A proline sits in the last helix of the target, an HPr family phosphocarrier protein from Eubacteriales, among alanines and phenylalanines just before the chain ends. The starting design, a 124-residue nanobody, was modelled against this patch. None of this was measured: the structures were predicted, and each outcome came from comparing computed interfaces.

Target sequence: MIVKPITFPNHQPLNRTLAAQVVQTASRFDARVMIRRHQKVVNAKSMLGLLSLDADEQNEMFLVCDGADEEAASAAVLPFFEA

Starting nanobody: DVQLVESGGGLVHPGGSLRLSCAASGRTSSIILMGWFRQAPGKDREFVAAILWSDDITYYADSVQGRFTISRDNDKNSVYLQMNSLKPEDTAVYYCAAARELGNVRNEKYYDYWGRGTQVTVSS

Folding the sequences together gives this model.
Amino acid sequence: MIVKPITFPNHQPLNRTLAAQVVQTASRFDARVMIRRHQKVVNAKSMLGLLSLDADEQNEMFLVCDGADEEAASAAVLPFFEA
Amino acid sequence: DVQLVESGGGLVHPGGSLRLSCAASGRTSSIILMGWFRQAPGKDREFVAAILWSDDITYYADSVQGRFTISRDNDKNSVYLQMNSLKPEDTAVYYCAAARELGNVRNEKYYDYWGRGTQVTVSS
Repeated sequence: MIVKPITFPNHQPLNRTLAAQVVQTASRFDARVMIRRHQKVVNAKSMLGLLSLDADEQNEMFLVCDGADEEAASAAVLPFFEA
Repeated sequence: DVQLVESGGGLVHPGGSLRLSCAASGRTSSIILMGWFRQAPGKDREFVAAILWSDDITYYADSVQGRFTISRDNDKNSVYLQMNSLKPEDTAVYYCAAARELGNVRNEKYYDYWGRGTQVTVSS
């Protein structure tokens, strides 16, 4: 399992275009790809999950990749975010 | 260190196509990401496209998605930008860039090496 701290680029929530690119990229991998914020966990392979993330600056956000190809998944998805 | 040399720029009519090339030389084994930025007169330099060196994962700015295609040739240590359906708004100096570590692909501060740029002009 790989866990990386992330923030939104430009401190703005994902728009539909960027979210679609994240979903398309994450979906190339067998690993689970999730974004965790406090107690909320969303599937990065889901448009609805990603678009539910608001600009909540009070809570740290993490990219979580878990599976056989978790390293490749993390490397491909991390560049969409600010670390 | 690493040197990046762009080529393929020029003048085309709207709707035309160009293919930019960027050849990397020197200590290239540390490069994990290569991409393209552009700067129009009087504007900030902006992200265009990038590609991970070890696989075919690509990233595009909203304004070029569907029209531009980034690709790589590991044998030639080169990346290419195929630009189709060119618009006057695409007029800019195009810069090749490379990164040794991953960060926000759209932010130029994460790129360690830069070429000198090649001019692309789209006009009627």

Numbering runs sequentially along each chain, not by an antibody scheme. At the start, the nanobody's Tyr59, Leu102 and Val105 surrounded that proline, Pro79. Its Leu52 and Ile57 lay against the target's Ala76, Asn104 and Tyr110 hydrogen-bonded to the target's Glu82, and framework residues reached the target's Thr17 and Gln21. Each mutant was made from the baseline, the best design so far, and compared with it.

## Mutant 1

D55V/G103Y was expected to be a weaker binder than the start. The nanobody's Asp55, in CDR2, had made no stable contact, and Gly103, in CDR3, had only grazed the target's Pro79 and Phe81. The mutant could not be placed reliably, and neither change could be blamed alone.

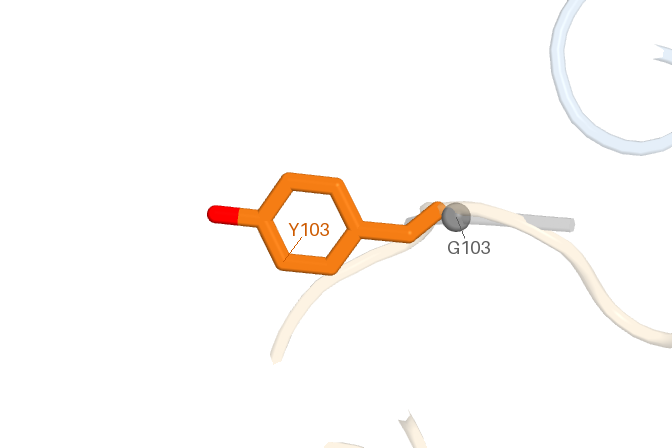
G103Y laid onto the earlier pose, with the old side chain gray, the new one orange and no target residue (blue in these close-ups) near enough to draw. The close-ups each come from a single predicted structure, whose polar contacts are dashed; the text goes by what most predictions agree on, which may be fewer bonds.

## Mutant 2

I57T also gave a weaker predicted binder. Ile57, in CDR2, had rested against the target's Arg28, Phe29 and Ala76. Threonine is shorter and more polar, so it probably covered that surface less well, though its position remained uncertain.

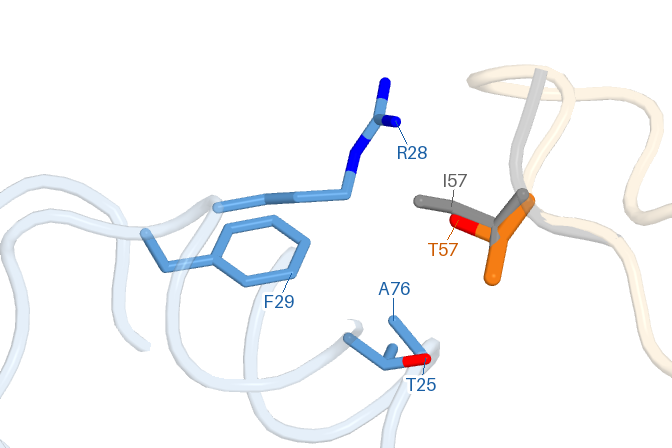
I57T laid onto the earlier pose, with the target's Thr25, Arg28, Phe29 and Ala76.

## Mutant 3

With Y59L, a weaker binder was expected. Tyr59, also in CDR2, had hydrogen-bonded to the backbone of the target's Ala76 while leaning on Pro79 and Phe80. Leucine has neither the hydroxyl nor the flat ring, which may be why no convincing complex emerged.

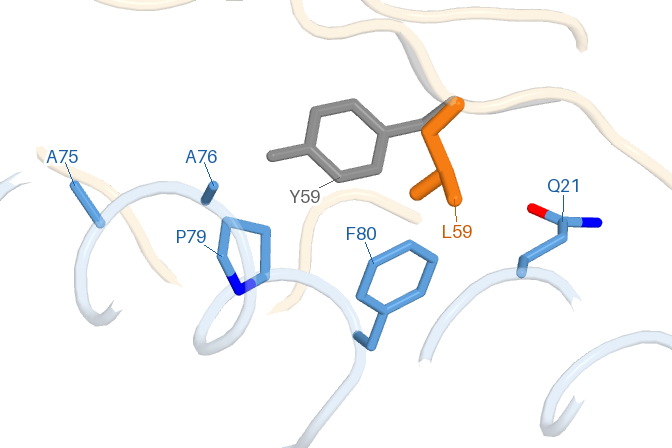
Y59L laid onto the earlier pose, with the target's Gln21, Ala75, Ala76, Pro79 and Phe80.

## Mutant 4

Y59H was likewise expected to be a weaker binder, and its placement was doubtful. Histidine offers a ring and a hydrogen-bond donor but has less reach. The site seemed to need tyrosine's full length to meet both Pro79 and the Ala76 backbone on the target.

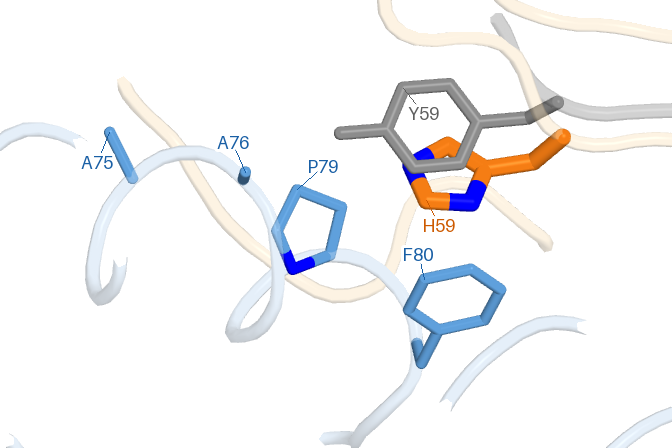
Y59H with the target's Ala75, Ala76, Pro79 and Phe80.

## Mutant 5

G103H/V105N came out as a weaker predicted binder. In CDR3, Val105 had both pressed against the target's Pro79 and shared a backbone hydrogen bond with it. Asparagine could keep that bond in principle but suits a nonpolar ring poorly. With Gly103 also replaced and no reliable pose, the cause stayed open.

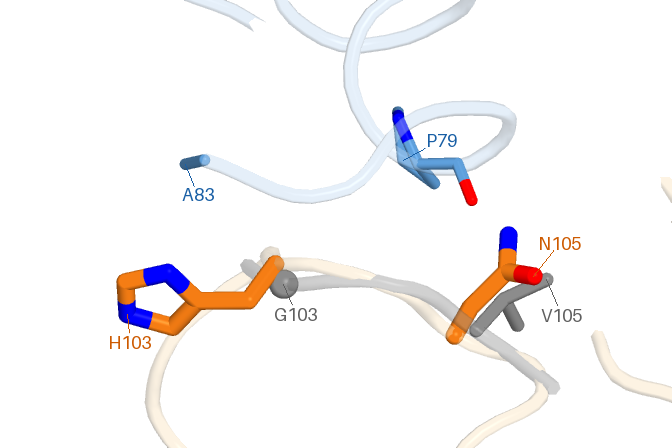
G103H/V105N laid onto the earlier pose, with the target's Pro79 and Ala83.

## Mutant 6

L33A/G103Y was expected to be a much stronger binder and became the baseline. Where glycine had offered almost nothing, Tyr103 hydrogen-bonded to the backbone of the target's Pro5 and lay against Leu78, Glu82 and Ala83. The nanobody's Glu101 gained a salt bridge to the target's Lys4 and contact with Leu78, and Asn104 made a backbone hydrogen bond with the target's Phe81. Meanwhile, the nanobody's Tyr60, Asp62 and Ile57 let go of the target's Gln21, Thr17 and Ala76, respectively.

Position 33, in CDR1, had no stable contact before or after. Still, the tyrosine had fared poorly alongside D55V, so the alanine may have helped indirectly, and the credit belonged to the pair.

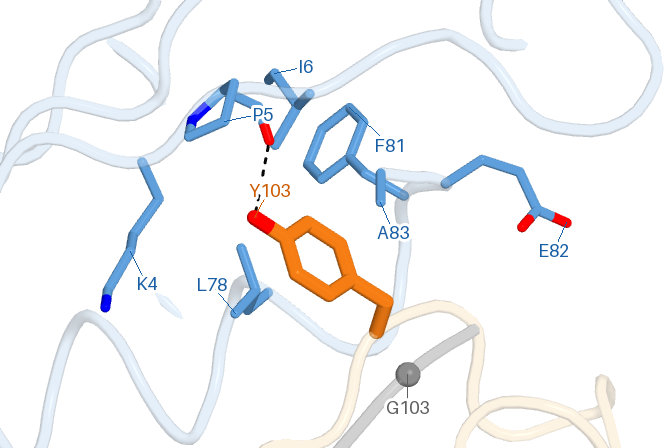
G103Y with the target's Lys4, Pro5, Ile6, Leu78, Phe81, Glu82 and Ala83.

## Mutant 7

Y110W was expected to be a far weaker binder. Tyr110, in CDR3, now hydrogen-bonded to the target's Glu82 and the Ala83 backbone, and rested on Ala83. Tryptophan is bulkier and holds its donor elsewhere, so it presumably could not reproduce those bonds. No dependable pose was found.

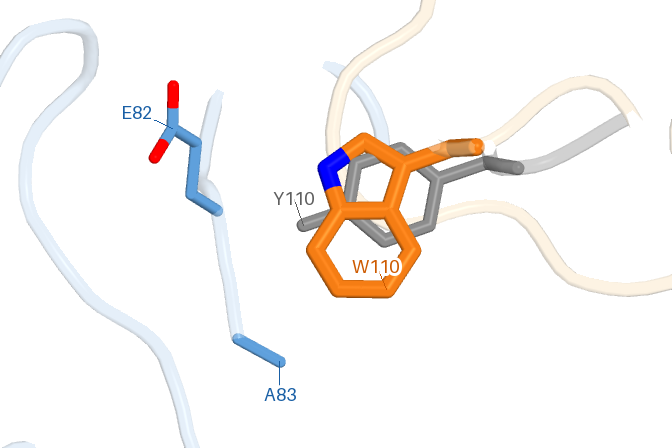
Y110W with the target's Glu82 and Ala83.

## Mutant 8

For I32S, the prediction was a much weaker binder, with no clear placement. Ile32, in CDR1, had made no lasting contact with the target, so the contacts did not explain the loss. It may have supported the neighbouring loops.

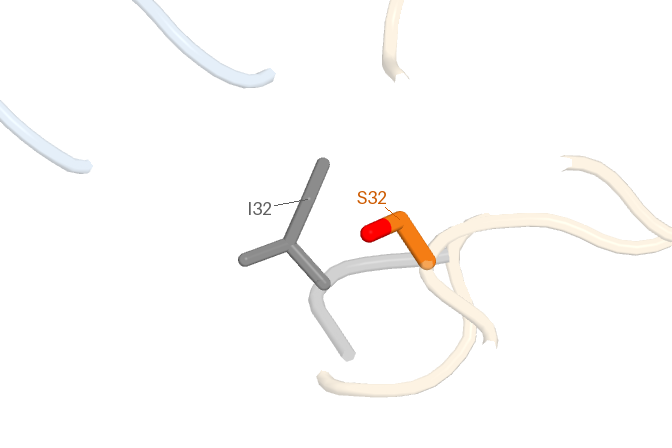
I32S, with no target residue near enough to draw.

## Mutant 9

D55E/L102V was expected to be a much weaker binder. The nanobody's Asp55 had only brushed the target's Arg28, Phe29 and Ala72, whereas Leu102 had sat against Pro79. Valine might fall short of the proline, but the complex was uncertain and the two changes could not be separated.

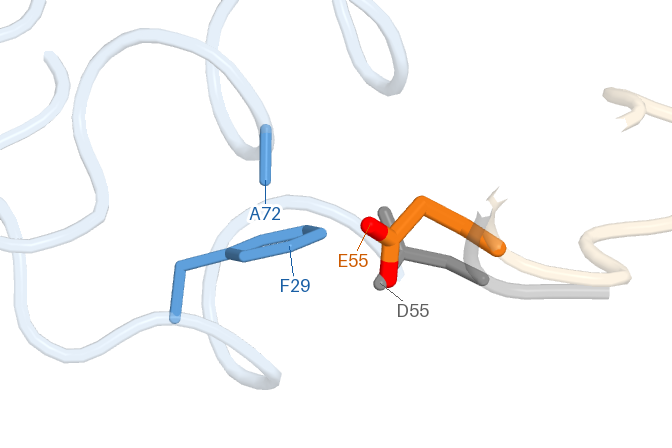
D55E with the target's Phe29 and Ala72.

## Mutant 10

A far weaker binder was predicted for Y103E/N104H. The pair removed the tyrosine that reached the target's Pro5 and the asparagine that bonded to its Phe81 backbone and Glu82. It also put an acid near Glu82, where repulsion was plausible. Either change might have accounted for the lack of a settled pose.

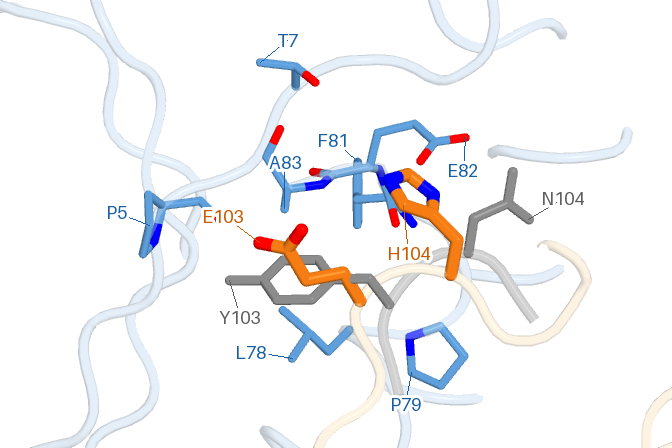
Y103E/N104H laid onto the earlier pose, with the target's Pro5, Thr7, Leu78, Pro79, Phe81, Glu82 and Ala83.

## Mutant 11

R106H was expected to be a stronger binder and was carried forward. Arg106, in CDR3, had bonded to the target's Gln21 at the start but had no stable partner in this baseline. Histidine found none either, leaving the gain unexplained by contacts.

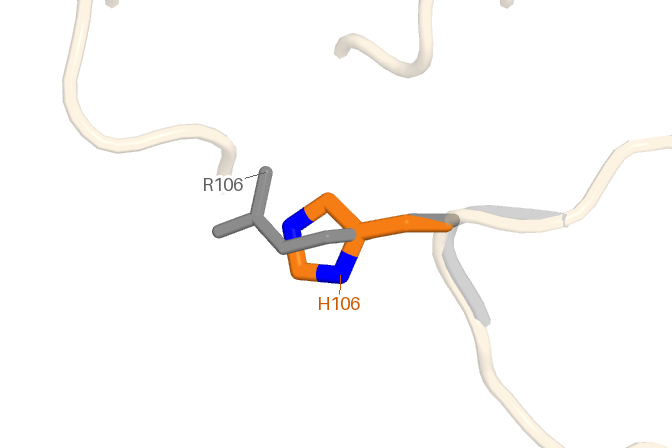
R106H, with no target residue near enough to draw.

## Mutant 12

D55V gave a stronger predicted binder and became the new baseline. The nanobody's aspartate had skimmed the target's Arg28, Phe29 and Ala72. Valine only grazed Ala72, but the neighbouring Asp56 gained a hydrogen bond from its backbone to the target's Arg28, suggesting a small loop adjustment. The same change had been part of the first mutant, so its value may depend on the surrounding sequence.

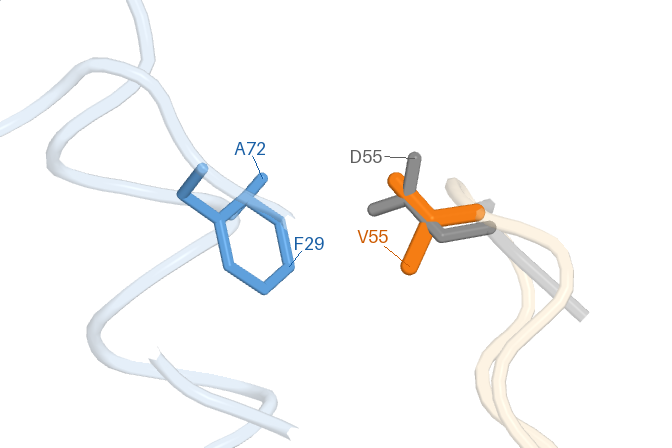
D55V with the target's Phe29 and Ala72.

## Mutant 13

Y103R was expected to be a far weaker binder. Arginine lost the tyrosine's bond to the target's Pro5 and made only glancing contact with Leu78, Pro79 and Phe81. Also gone were the nanobody's Glu101 salt bridge to Lys4, its Tyr110 bond to Ala83 and its Leu52 contact with Ala75, though Ile57 picked up the target's Thr25 and Ala76. The tyrosine apparently helped hold the surrounding interface in place.

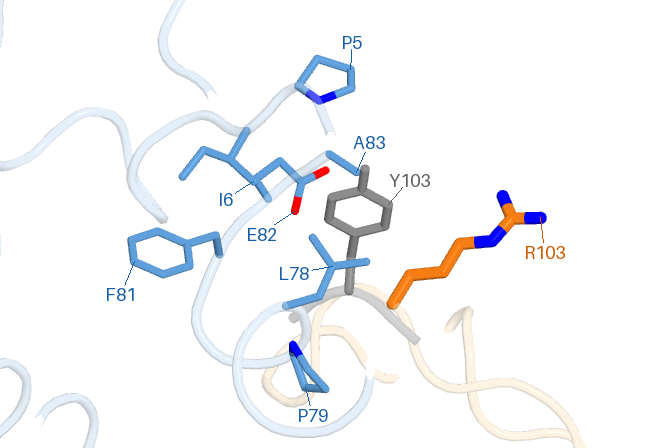
Y103R with the target's Pro5, Ile6, Leu78, Pro79, Phe81, Glu82 and Ala83.

## Mutant 14

I57E made for a much weaker predicted binder. The nanobody's Ile57 had lain against the target's Arg28 and Phe29. Glutamate might have paired with the arginine, yet no credible pose resulted. Together with the threonine mutant, this suggested that nonpolar bulk mattered more here than charge pairing.

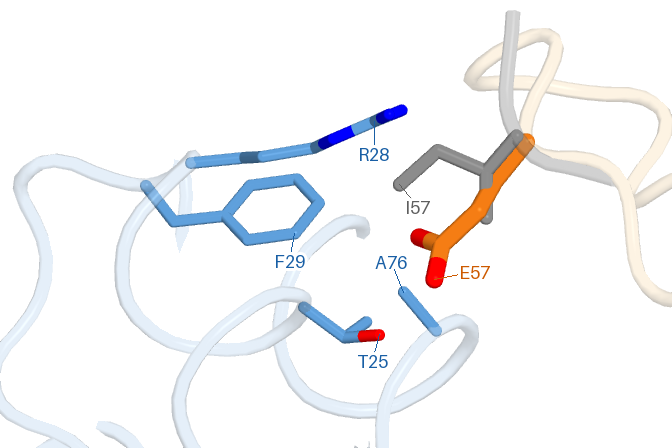
I57E laid onto the earlier pose, with the target's Thr25, Arg28, Phe29 and Ala76.

## Mutant 15

With L102E, a far weaker binder was again expected, and the placement was unresolved. The nanobody's Leu102 had covered the target's Pro79. A proline ring offers a carboxylate no hydrogen-bond donor, so burying the charge there was probably costly.

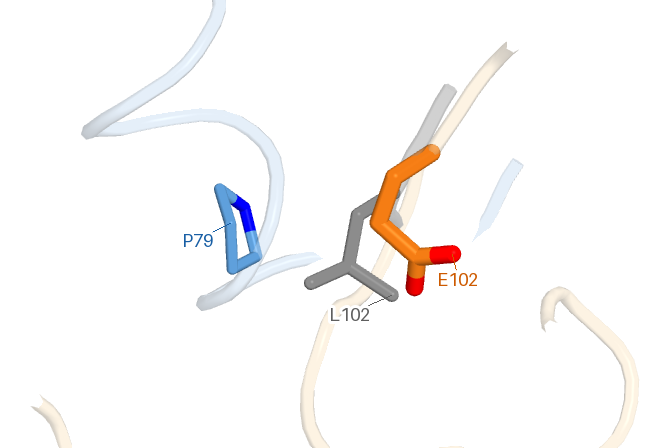
L102E laid onto the earlier pose, with the target's Pro79.

## Mutant 16

L52M was expected to be about as strong a binder as the baseline and was not kept. Like leucine, methionine at this CDR2 position lay against the target's Ala75 and Ala76, while the nanobody's Ile57 added contact with Thr25. The small alanines seemed to accept either nonpolar shape.

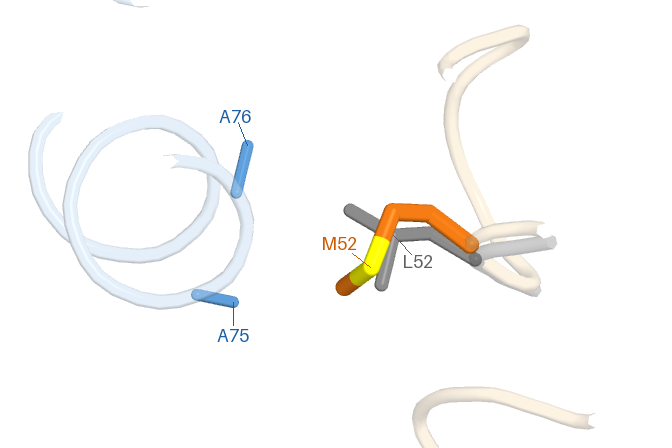
L52M with the target's Ala75 and Ala76.

## Mutant 17

L102Y/Y103F was expected to be a much weaker binder, with no trustworthy pose. One change put a larger ring where leucine had met the target's Pro79, and the other removed the hydroxyl that had reached its Pro5. Crowding, the missing bond or both could have been responsible.

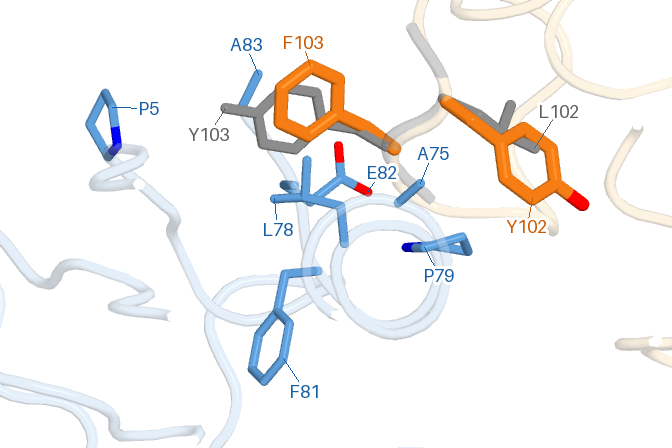
L102Y/Y103F with the target's Pro5, Ala75, Leu78, Pro79, Phe81, Glu82 and Ala83.

## Mutant 18

Y103F alone also gave a far weaker predicted binder. Phenylalanine kept the contacts with the target's Leu78, Glu82 and Ala83 but lost the hydrogen bond to the Pro5 backbone. Only the hydroxyl differed, which pointed to that bond as a major part of the tyrosine's value.

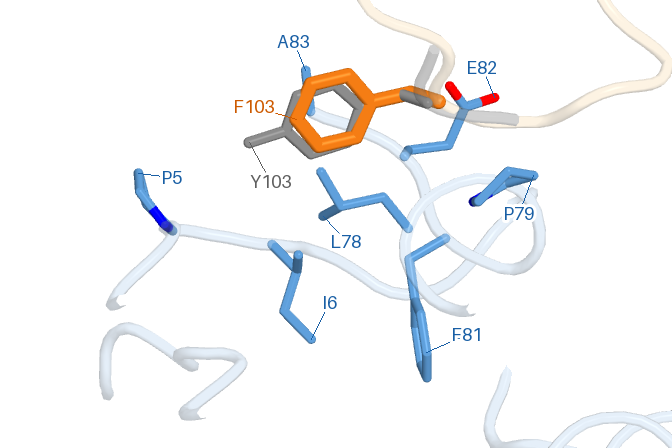
Y103F with the target's Pro5, Ile6, Leu78, Pro79, Phe81, Glu82 and Ala83.

## The final design

The best design was mutant 12, carrying L33A/D55V/G103Y/R106H. Its interface was modelled with confidence, and it was expected to be a much stronger binder than the start.

Final nanobody: DVQLVESGGGLVHPGGSLRLSCAASGRTSSIIAMGWFRQAPGKDREFVAAILWSVDITYYADSVQGRFTISRDNDKNSVYLQMNSLKPEDTAVYYCAAARELYNVHNEKYYDYWGRGTQVTVSS

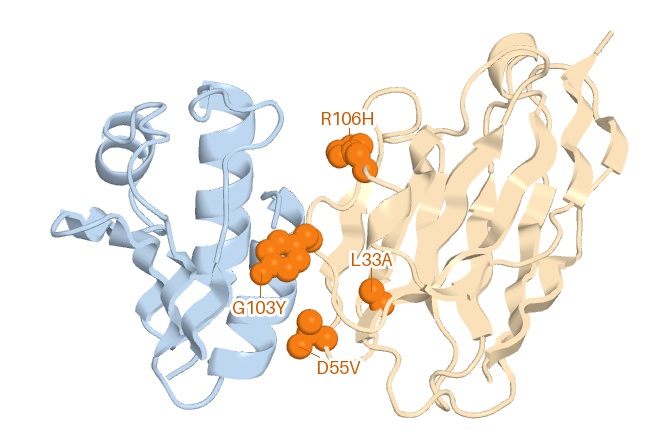
The final complex, with the target pale blue, the nanobody pale orange and side chains that differ from the start as orange spheres.

## What the target wants

The predictions favored nonpolar cover over the target's last helix, pinned by hydrogen bonds to its backbone. They preferred tyrosine at three nanobody positions: 59 for the target's Ala76, Pro79 and Phe80, 103 for its Pro5, Leu78 and C-terminal residues, and 110 for its Glu82 and Ala83. The nanobody also did best with leucine at 102 against Pro79, isoleucine at 57 against Arg28 and Phe29, and leucine or methionine at 52 against the two helix alanines. Its Glu101 supplied a salt bridge to Lys4, and the backbones of Asn104 and Val105 bonded to the target's Phe81 and Pro79, though none of these three was changed alone.

Away from the main contacts, the predictions favored keeping the nanobody's Ile32, pairing Ala33 with Tyr103, and adding His106 and Val55 on that background. They argued against polar or acidic side chains at 57, an acid at 102, and replacing any of the three tyrosines, even with another aromatic ring.